Q: What chemical problem does this site pose?

A: The target, the pEK499-p136 HEPN domain-containing protein from Mycobacteriaceae, presents an exposed strand edge beside helices that mix oily and acidic side chains. A binder has to satisfy backbone hydrogen bonds and cover nonpolar surface without stranding charges. All structures and binding effects here are computed and would need confirming by experiment.

Q: These are the sequences, with a 66-residue minibinder as the start.

Target: MDDLPDDFAIALGRLLYLGGLVEMRLDRCLVPAGEEPPRRGLSGARLVDELRKVEAPSALFVEIRDGYKEMHEFRNHLVHGAHNYANGSLWTWREPTGAKGTAAFSFRFDLTHLQEVAQSWRNLANAIQIELDQRERLTAPEPEPR

Starting binder: MFFSDEIREDLDTLLELAYLLEKIEENGEKLDEEQKEKLREIAKKNDDIGVYFDDNKVIVFIDFAN

Computed backbone of the complex, before any changes:
Amino acid sequence: MDDLPDDFAIALGRLLYLGGLVEMRLDRCLVPAGEEPPRRGLSGARLVDELRKVEAPSALFVEIRDGYKEMHEFRNHLVHGAHNYANGSLWTWREPTGAKGTAAFSFRFDLTHLQEVAQSWRNLANAIQIELDQRERLTAPEPEPR
Amino acid sequence: MFFSDEIREDLDTLLELAYLLEKIEENGEKLDEEQKEKLREIAKKNDDIGVYFDDNKVIVFIDFAN
């Protein structure tokens, strides 16, 4: 077993950071403007389910929702499994907890593809921030009448 | 669009395989030769993806570096 090279470790660290950022910003999208969040720490399938419940979503929010579903599927296999580095590649191994032991999933990544995924998650995080900013402008308090 | 077309195609095939496997487990079915052939047919759509079978387990691999 080879040690994990620094550049792979950095790419994985970025994915961990970006994954958390995306989910934190999405939790804010589920809270009406000016209200405190009723729940904390939604992630994964629960977060996907709550995002689907949003009525009359903006076009940007639809893209975000679909993008997070893809990110979540990818993250489940990349972050929650075992990792082994060998010969320039990172291998993952994951058995989904609800699968009753029928299936296992294994991915192979090189550095370039890990870096592409990180950029995709950064783009998603940025899009969510744009959605949040747009919501704040639409719900900004009006001046108090006199 | 946040993922490249290549990665999205890999994920689409993965989701199709995962859906079939979930249905097999929900129905309490064994992984018989008919279901193995269905899994192979789905995997054939994508050169990056392979399936192989070990006892009652299927192993799905995706080569993103291919």
């Amino acid at each position: 077993m080879d040690d994990l090279p620094d550049d792979f470790a950095i790419a994985l660290g970025r994915l961990l950071y970006l994954g958390g950022l995306v989910e934190m910003r999405l939790d804010r999208c589920l809270v009406p403007a000016g209200e405190e969040p009723p729940r904390r720490g939604l992630s994964g399938a629960r977060l996907v389910d709550e995002l689907r419940k949003v009525e009359a979503p903006s076009a940007l929010f639809v893209e975000i929702r679909d993008g997070y579903k893809e990110m979540h599927e990818f993250r489940n296999h990349l972050v929650h499994g075992a990792h082994n580095y060998a010969n320039g590649s990172l291998w993952t191994w994951r058995e989904p907890t609800g699968a009753k032991g029928t299936a296992a999933f294994s991915f192979r990544f090189d550095l370039t593809h890990l870096q592409e995924v990180a950029q995709s998650w950064r783009n998603l995080a940025n899009a969510i921030q744009i959605e949040l900013d747009q919501r704040e402008r639409l719900t900004a308090p009006e001046p108090e009448p006199r | 669009m946040f993922f490249s077309d290549e990665i999205r195609e890999d994920l689409d095939t993965l989701l199709e395989l995962a859906y079939l496997l979930e249905k097999i487990e929900e129905n309490g079915e064994k992984l018989d030769e008919e279901q193995k052939e269905k899994l192979r047919e789905i995997a054939k759509k994508n050169d990056d993806i392979g399936v192989y079978f070990d006892d009652n387990k299927v192993i799905v691999f995706i080569d993103f570096a291919n």

How do they fit together?

A: The binder's second strand pairs with the target's from Thr102 to Arg108. Its first helix lies across target Phe74, Phe105 and Phe107, and its N-terminal loop rests against the target's helices.

Q: The first trial is L14F, in the binder's first helix. What happens?

A: Predicted affinity is higher. Leucine touches target Phe105 and Phe107; phenylalanine keeps both and also reaches His77, probably because a broad ring suits this aromatic patch. This becomes the current lead.

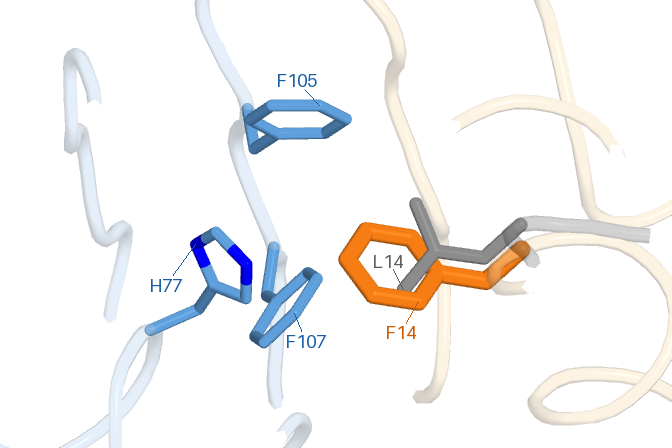
L14F beside target His77, Phe105 and Phe107, with the old side chain gray, the new one orange and target residues blue. In every panel, a dashed line is a polar contact in that particular model; a bond that most other predictions lack is treated as absent in the text.

Q: What about E6Y in that helix, with V58R in the second strand?

A: The model finds this far less likely to bind, and cannot place it reliably. In the current lead, binder Glu6 only grazes target His113, while Val58 sits against Thr102 and Ala103 and pairs with the target's backbone. A long, charged arginine may disturb that pairing, though the two effects are not separated. Neither mutation is kept.

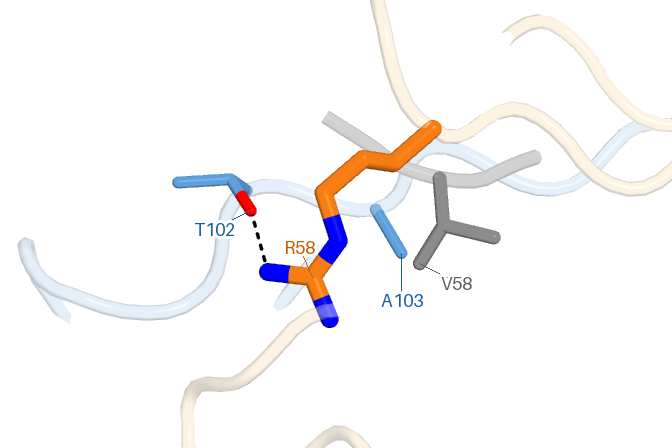
V58R near target Thr102 and Ala103.

Q: And F2Y and F3W in the N-terminal loop, plus F14L?

A: The predicted effect is strongly negative, so all are dropped. Binder Tyr2 loses target Ile64 and Gly67 while picking up Met71, and Trp3 adds Val117 and a hydrogen bond to Glu70. Leu14 gives up target His77. Undoing L14F probably contributes, but the loop mutations may cost something too.

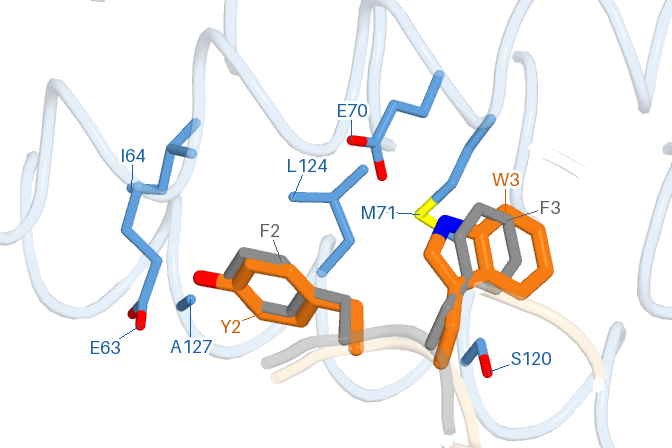
F2Y and F3W among target Glu63, Ile64, Glu70, Met71, Ser120 and Leu124.

Q: How do F2L, V58I and V60I fare together?

A: This is expected to be a weaker binder, and the current lead stays. Binder Phe2 nestles among target Glu63, Ile64, Gly67, Asn123, Leu124 and Ala127, whereas leucine retains only the backbone hydrogen bond to Ser120. Ile58 loses its pairing with target Thr102, and Ile60 behaves like valine. Either the emptied pocket or the shortened pairing could account for the decline.

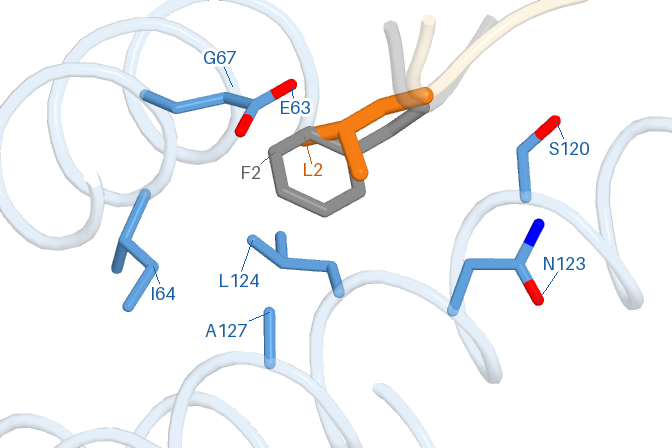
F2L with target Glu63, Ile64, Asn123, Leu124 and Ala127.

Q: What comes of F14L, L15I and I62V?

A: Predicted affinity is much lower, and the set is discarded. Binder Leu14 again misses target His77, and position 15 keeps Glu73 but loses Glu70. Val62 preserves the strand pairing and the contact with target Phe107. Smaller or more branched side chains may cover this surface less well, with no single mutation shown to be responsible.

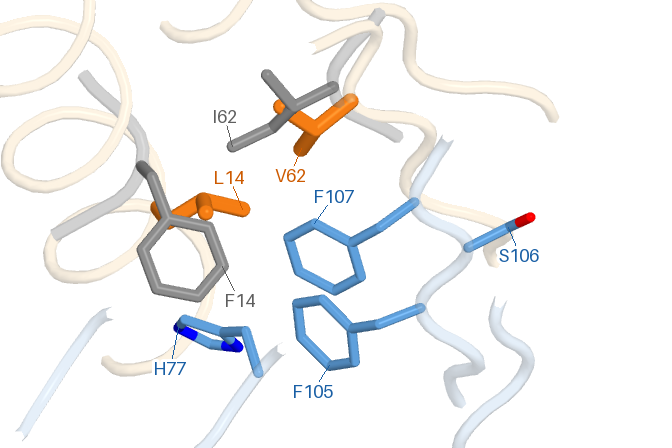
F14L and I62V beside target His77, Phe105, Ser106 and Phe107.

Q: What does E25Q do alone, farther along the first helix?

A: Predicted affinity is essentially unchanged. Glutamate touches target Ala99 and hydrogen-bonds to the Lys100 backbone; glutamine bonds to Thr102 instead. That looks like an even exchange, and the current lead keeps Glu25.

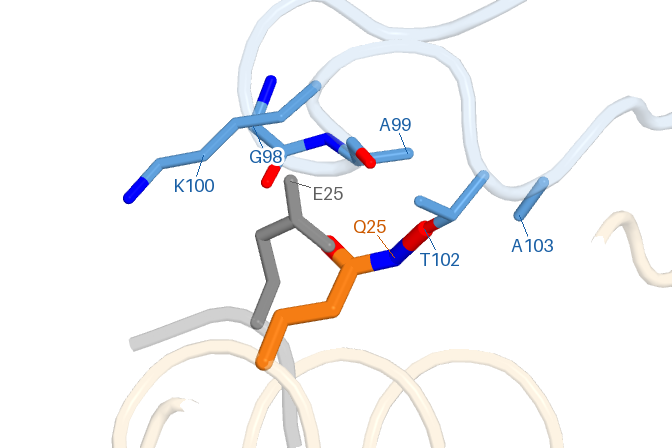
E25Q by target Gly98, Ala99, Lys100 and Thr102.

Q: And D63T, at the end of the second strand?

A: By the model, it is about as likely to bind. A salt bridge to target Arg108 becomes simple packing. Nearby, binder Phe64 and Asn66 gain backbone hydrogen bonds to target Asp110, while Ala65 loses its bond to Arg108. The changes may offset one another, and the mutation is not adopted.

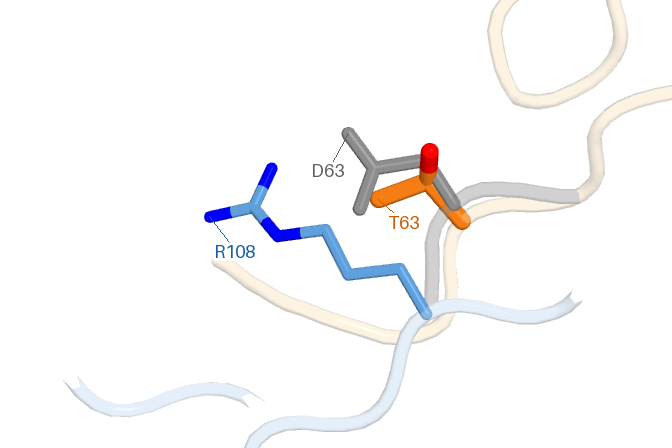
D63T next to target Arg108.

Q: Suppose E25Q is combined with V58Q?

A: A far weaker binder is expected, with no dependable placement, so the current lead stands. Since E25Q alone is neutral, suspicion falls on V58Q. Valine favors strands and lies against target Thr102 and Ala103; a longer, polar glutamine may unsettle that end of the pairing.

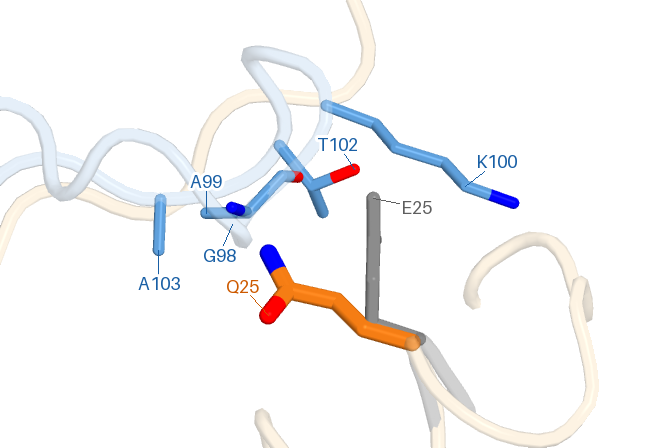
E25Q, with the variant laid onto the earlier design's pose, near target Ala99, Lys100 and Thr102.

Q: What follows from E6G and E25P, both in the first helix?

A: The predicted effect is roughly neutral, and neither is carried forward. Binder Gly6 loses a marginal contact with target His113. Pro25 gives up the Lys100 hydrogen bond and just brushes Thr102, while binder Phe14 gains target Glu73 and Phe74. Both glutamates appear dispensable here, even when replaced by poor helix formers.

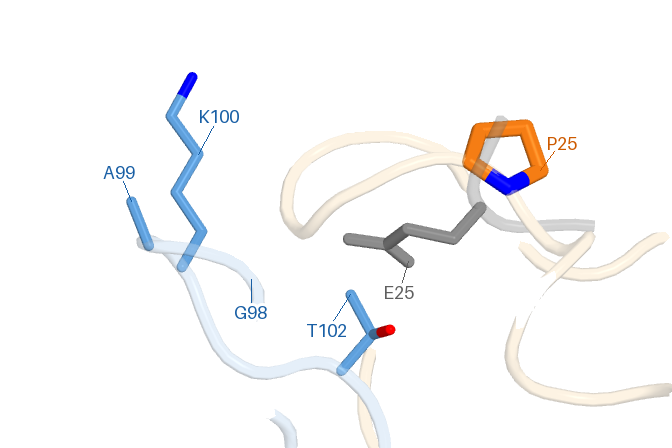
E25P near target Gly98, Ala99, Lys100 and Thr102.

Q: How about K57D and I59M in the second strand?

A: Binding becomes far less likely, by the model, and no clear arrangement emerges. Binder Lys57 forms a salt bridge with target Glu95, and Ile59 rests on Trp93. Aspartate would turn attraction into repulsion, and methionine favors strands less than isoleucine does. Either could matter, and both are rejected.

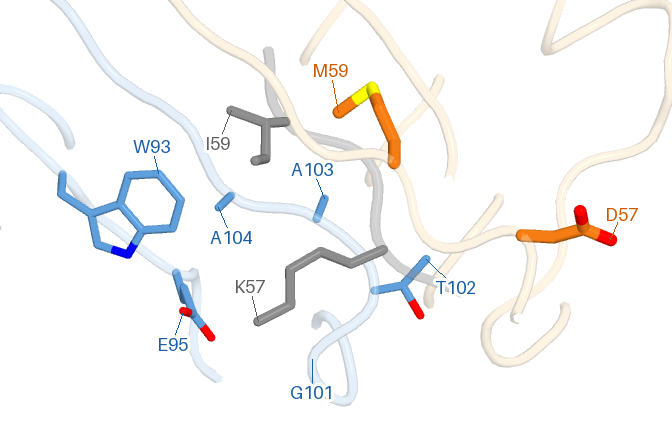
K57D and I59M, with the variant laid onto the earlier design's pose, near target Trp93, Glu95 and Thr102.

Q: Next are L11V in the first helix and K36R in the second. What is the result?

A: The pair is expected to make a stronger binder. Leu11 touches target Phe74; valine keeps that contact and adds Met71, which binder Arg8 now reaches too. Position 36 has no lasting target contact as lysine or arginine. The shorter valine may let the helix settle closer, although an indirect effect of K36R cannot be excluded. Both enter the current lead.

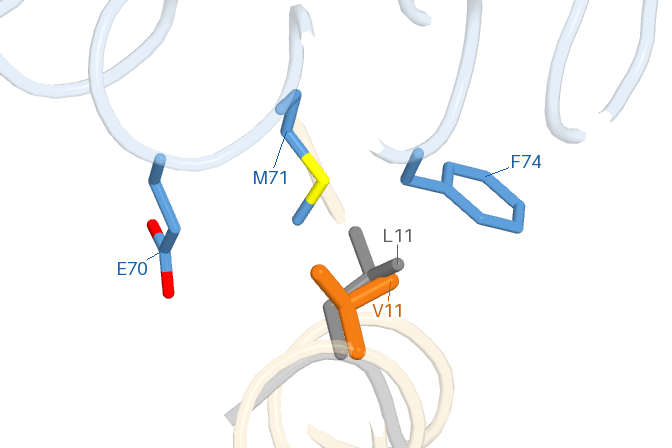
L11V with target Glu70, Met71 and Phe74.

Q: What about A18L, E25Q and V58A?

A: The predicted effect is positive, and all three join the current lead. Binder Leu18 extends alanine's contact with target Phe105 to Glu73 and Pro96. Gln25 keeps the hydrogen bond to target Thr102 and adds bonds to the Gly101 and Thr102 backbone. Ala58 loses packing against target Ala103 but stays paired with Thr102 and Ala104. Fuller coverage of the target's loop is a plausible reason, though no mutation can take the credit alone.

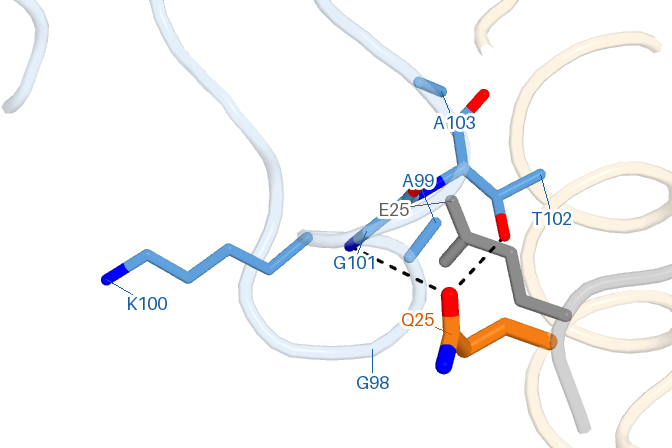
E25Q against target Gly98, Ala99, Gly101 and Thr102.

Q: And tyrosines throughout, with F2Y, L18Y and V60Y?

A: Predicted affinity falls sharply, and the binder has no trustworthy position. Binder Phe2 occupies the pocket by target Ile64 and Leu124, while Leu18 and Val60 both lean on Phe105. Tyrosines could crowd that shared surface or bury a hydroxyl without a partner. The current lead is retained.

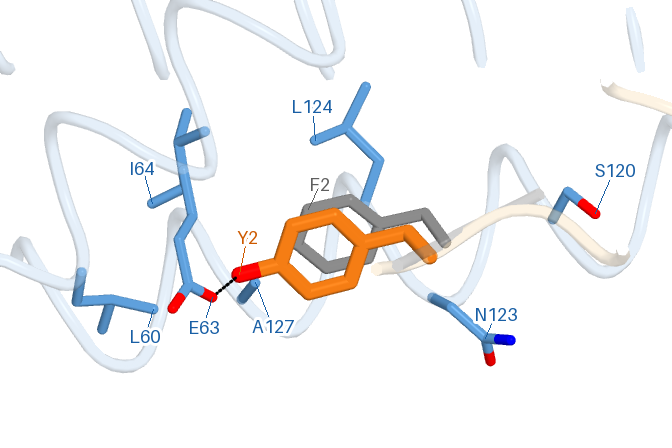
F2Y among target Leu60, Glu63, Ile64, Asn123, Leu124 and Ala127.

Q: What do Q25L, L31H and F64Y bring?

A: The model makes this much less likely to bind and leaves its placement uncertain, so none is kept. Leucine cannot make binder Gln25's side-chain hydrogen bonds, although proline is tolerated there in an earlier trial. The other mutations add polarity where binder Leu31 touches target Thr102 and where Phe64 meets Phe74, Phe107 and Phe109. The cause remains unresolved.

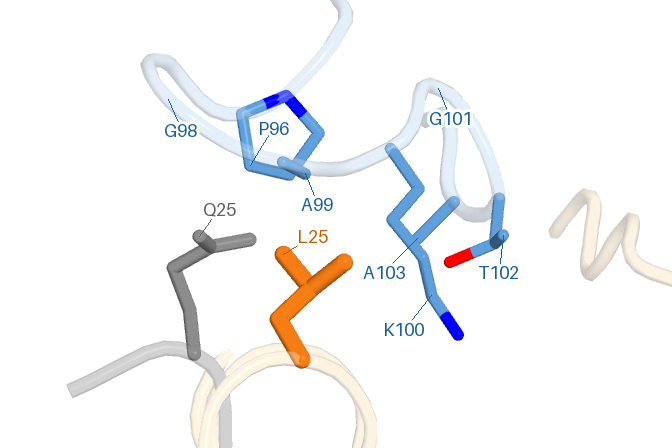
Q25L beside target Gly98, Ala99, Gly101 and Thr102.

Q: How does the design respond to R8W, E22V and A65V?

A: Its predicted affinity is lower, and the current lead holds. Binder Trp8 swaps a salt bridge with target Glu70 for a hydrogen bond and loses Met71. Val22 removes a negative charge near target Glu73, and Val65 keeps alanine's contacts with Arg108, Phe109 and Asp110. The lost charge pair may outweigh the relieved repulsion, but it is not tested alone.

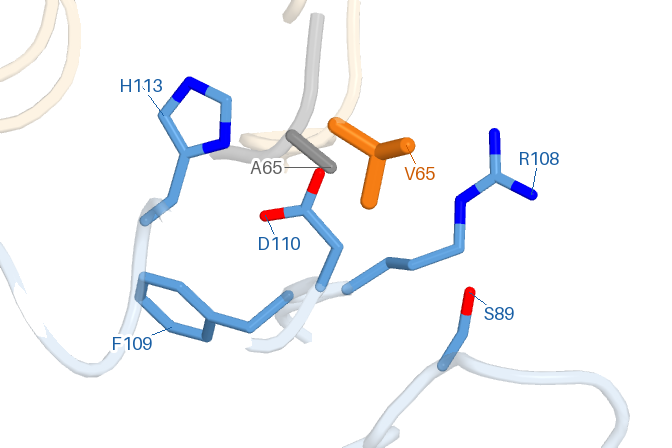
A65V near target Arg108, Phe109 and Asp110.

Q: What about F2I by itself?

A: This is expected to be a much weaker binder, so Phe2 stays. Isoleucine touches the same pocket residues, including target Ile64, Leu124 and Ala127, but the backbone hydrogen bond to Ser120 disappears, as does the bond from binder Ser4 to target Glu116. The flat ring may seat the loop in a way that an aliphatic side chain cannot.

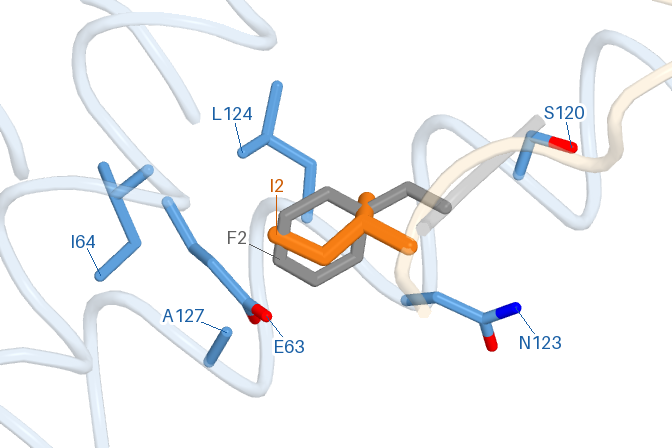
F2I with target Glu63, Ile64, Ser120, Leu124 and Ala127.

Q: And M1S, at the binder's N-terminus?

A: The predicted effect is large and negative, and Met1 remains. Neither side chain holds a steady target contact. Farther away, binder Gln25 loses its hydrogen bonds to target Thr102, and Leu31 loses touch with it too. The contacts do not explain how this mutation causes that.

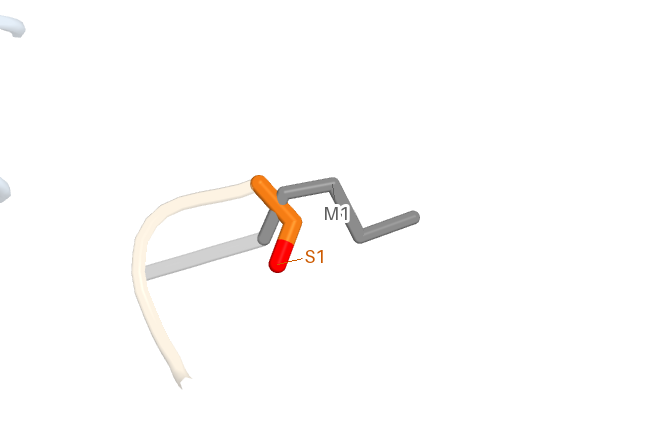
M1S, with no target residue close enough to be drawn.

Q: What if M1S comes with I62V?

A: Predicted affinity is again far below that of the current lead, which is unchanged. Binder Ser1 stays off the target, and Val62 keeps its pairing with target Ser106 and Arg108 and its contact with Phe107. The first helix loses some packing on target Met71, Glu73 and Phe105. Because M1S alone produces a large drop, this says little about I62V.

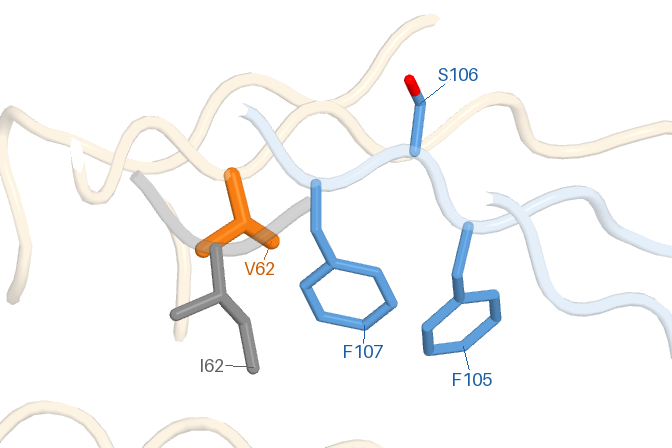
I62V beside target Phe105, Ser106 and Phe107.

Q: Which design comes out best overall?

A: The one carrying L11V, L14F, A18L, E25Q, K36R and V58A. Its interface is modelled with confidence, and it is expected to be a far stronger binder than the start.

Final binder: MFFSDEIREDVDTFLELLYLLEKIQENGEKLDEEQREKLREIAKKNDDIGVYFDDNKAIVFIDFAN

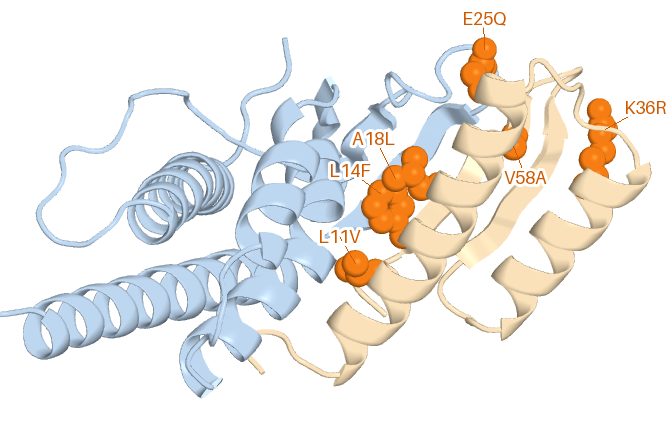
The whole final complex, with the target pale blue, the binder pale orange and side chains that differ from the start as orange spheres.

Q: So what does this target want from a binder?

A: The predictions favor a strand that pairs with target Thr102 through Arg108, flanked by well-fitted nonpolar side chains. The clearest preferences are phenylalanine at binder position 2, in the pocket by target Ile64 and Leu124, and at 14, against His77, Phe105 and Phe107. The best design also sets Phe64 in that aromatic patch, with compact Val11 on target Met71 and Phe74, and Leu18 and Val60 on Phe105.

With less certainty, since the evidence comes from combined mutations, they favor alanine or valine at binder position 58, and positive charges at 8 and 57 facing target Glu70 and Glu95. Gln25 can hydrogen-bond to the target's loop, though that position and 63 tolerate change.

They weigh against long polar side chains at binder position 58, aliphatic replacements for Phe2 or Phe14 and, for unexplained reasons, serine in place of Met1. Tyrosines at closely packed positions also fare poorly in the predictions, though only in combinations.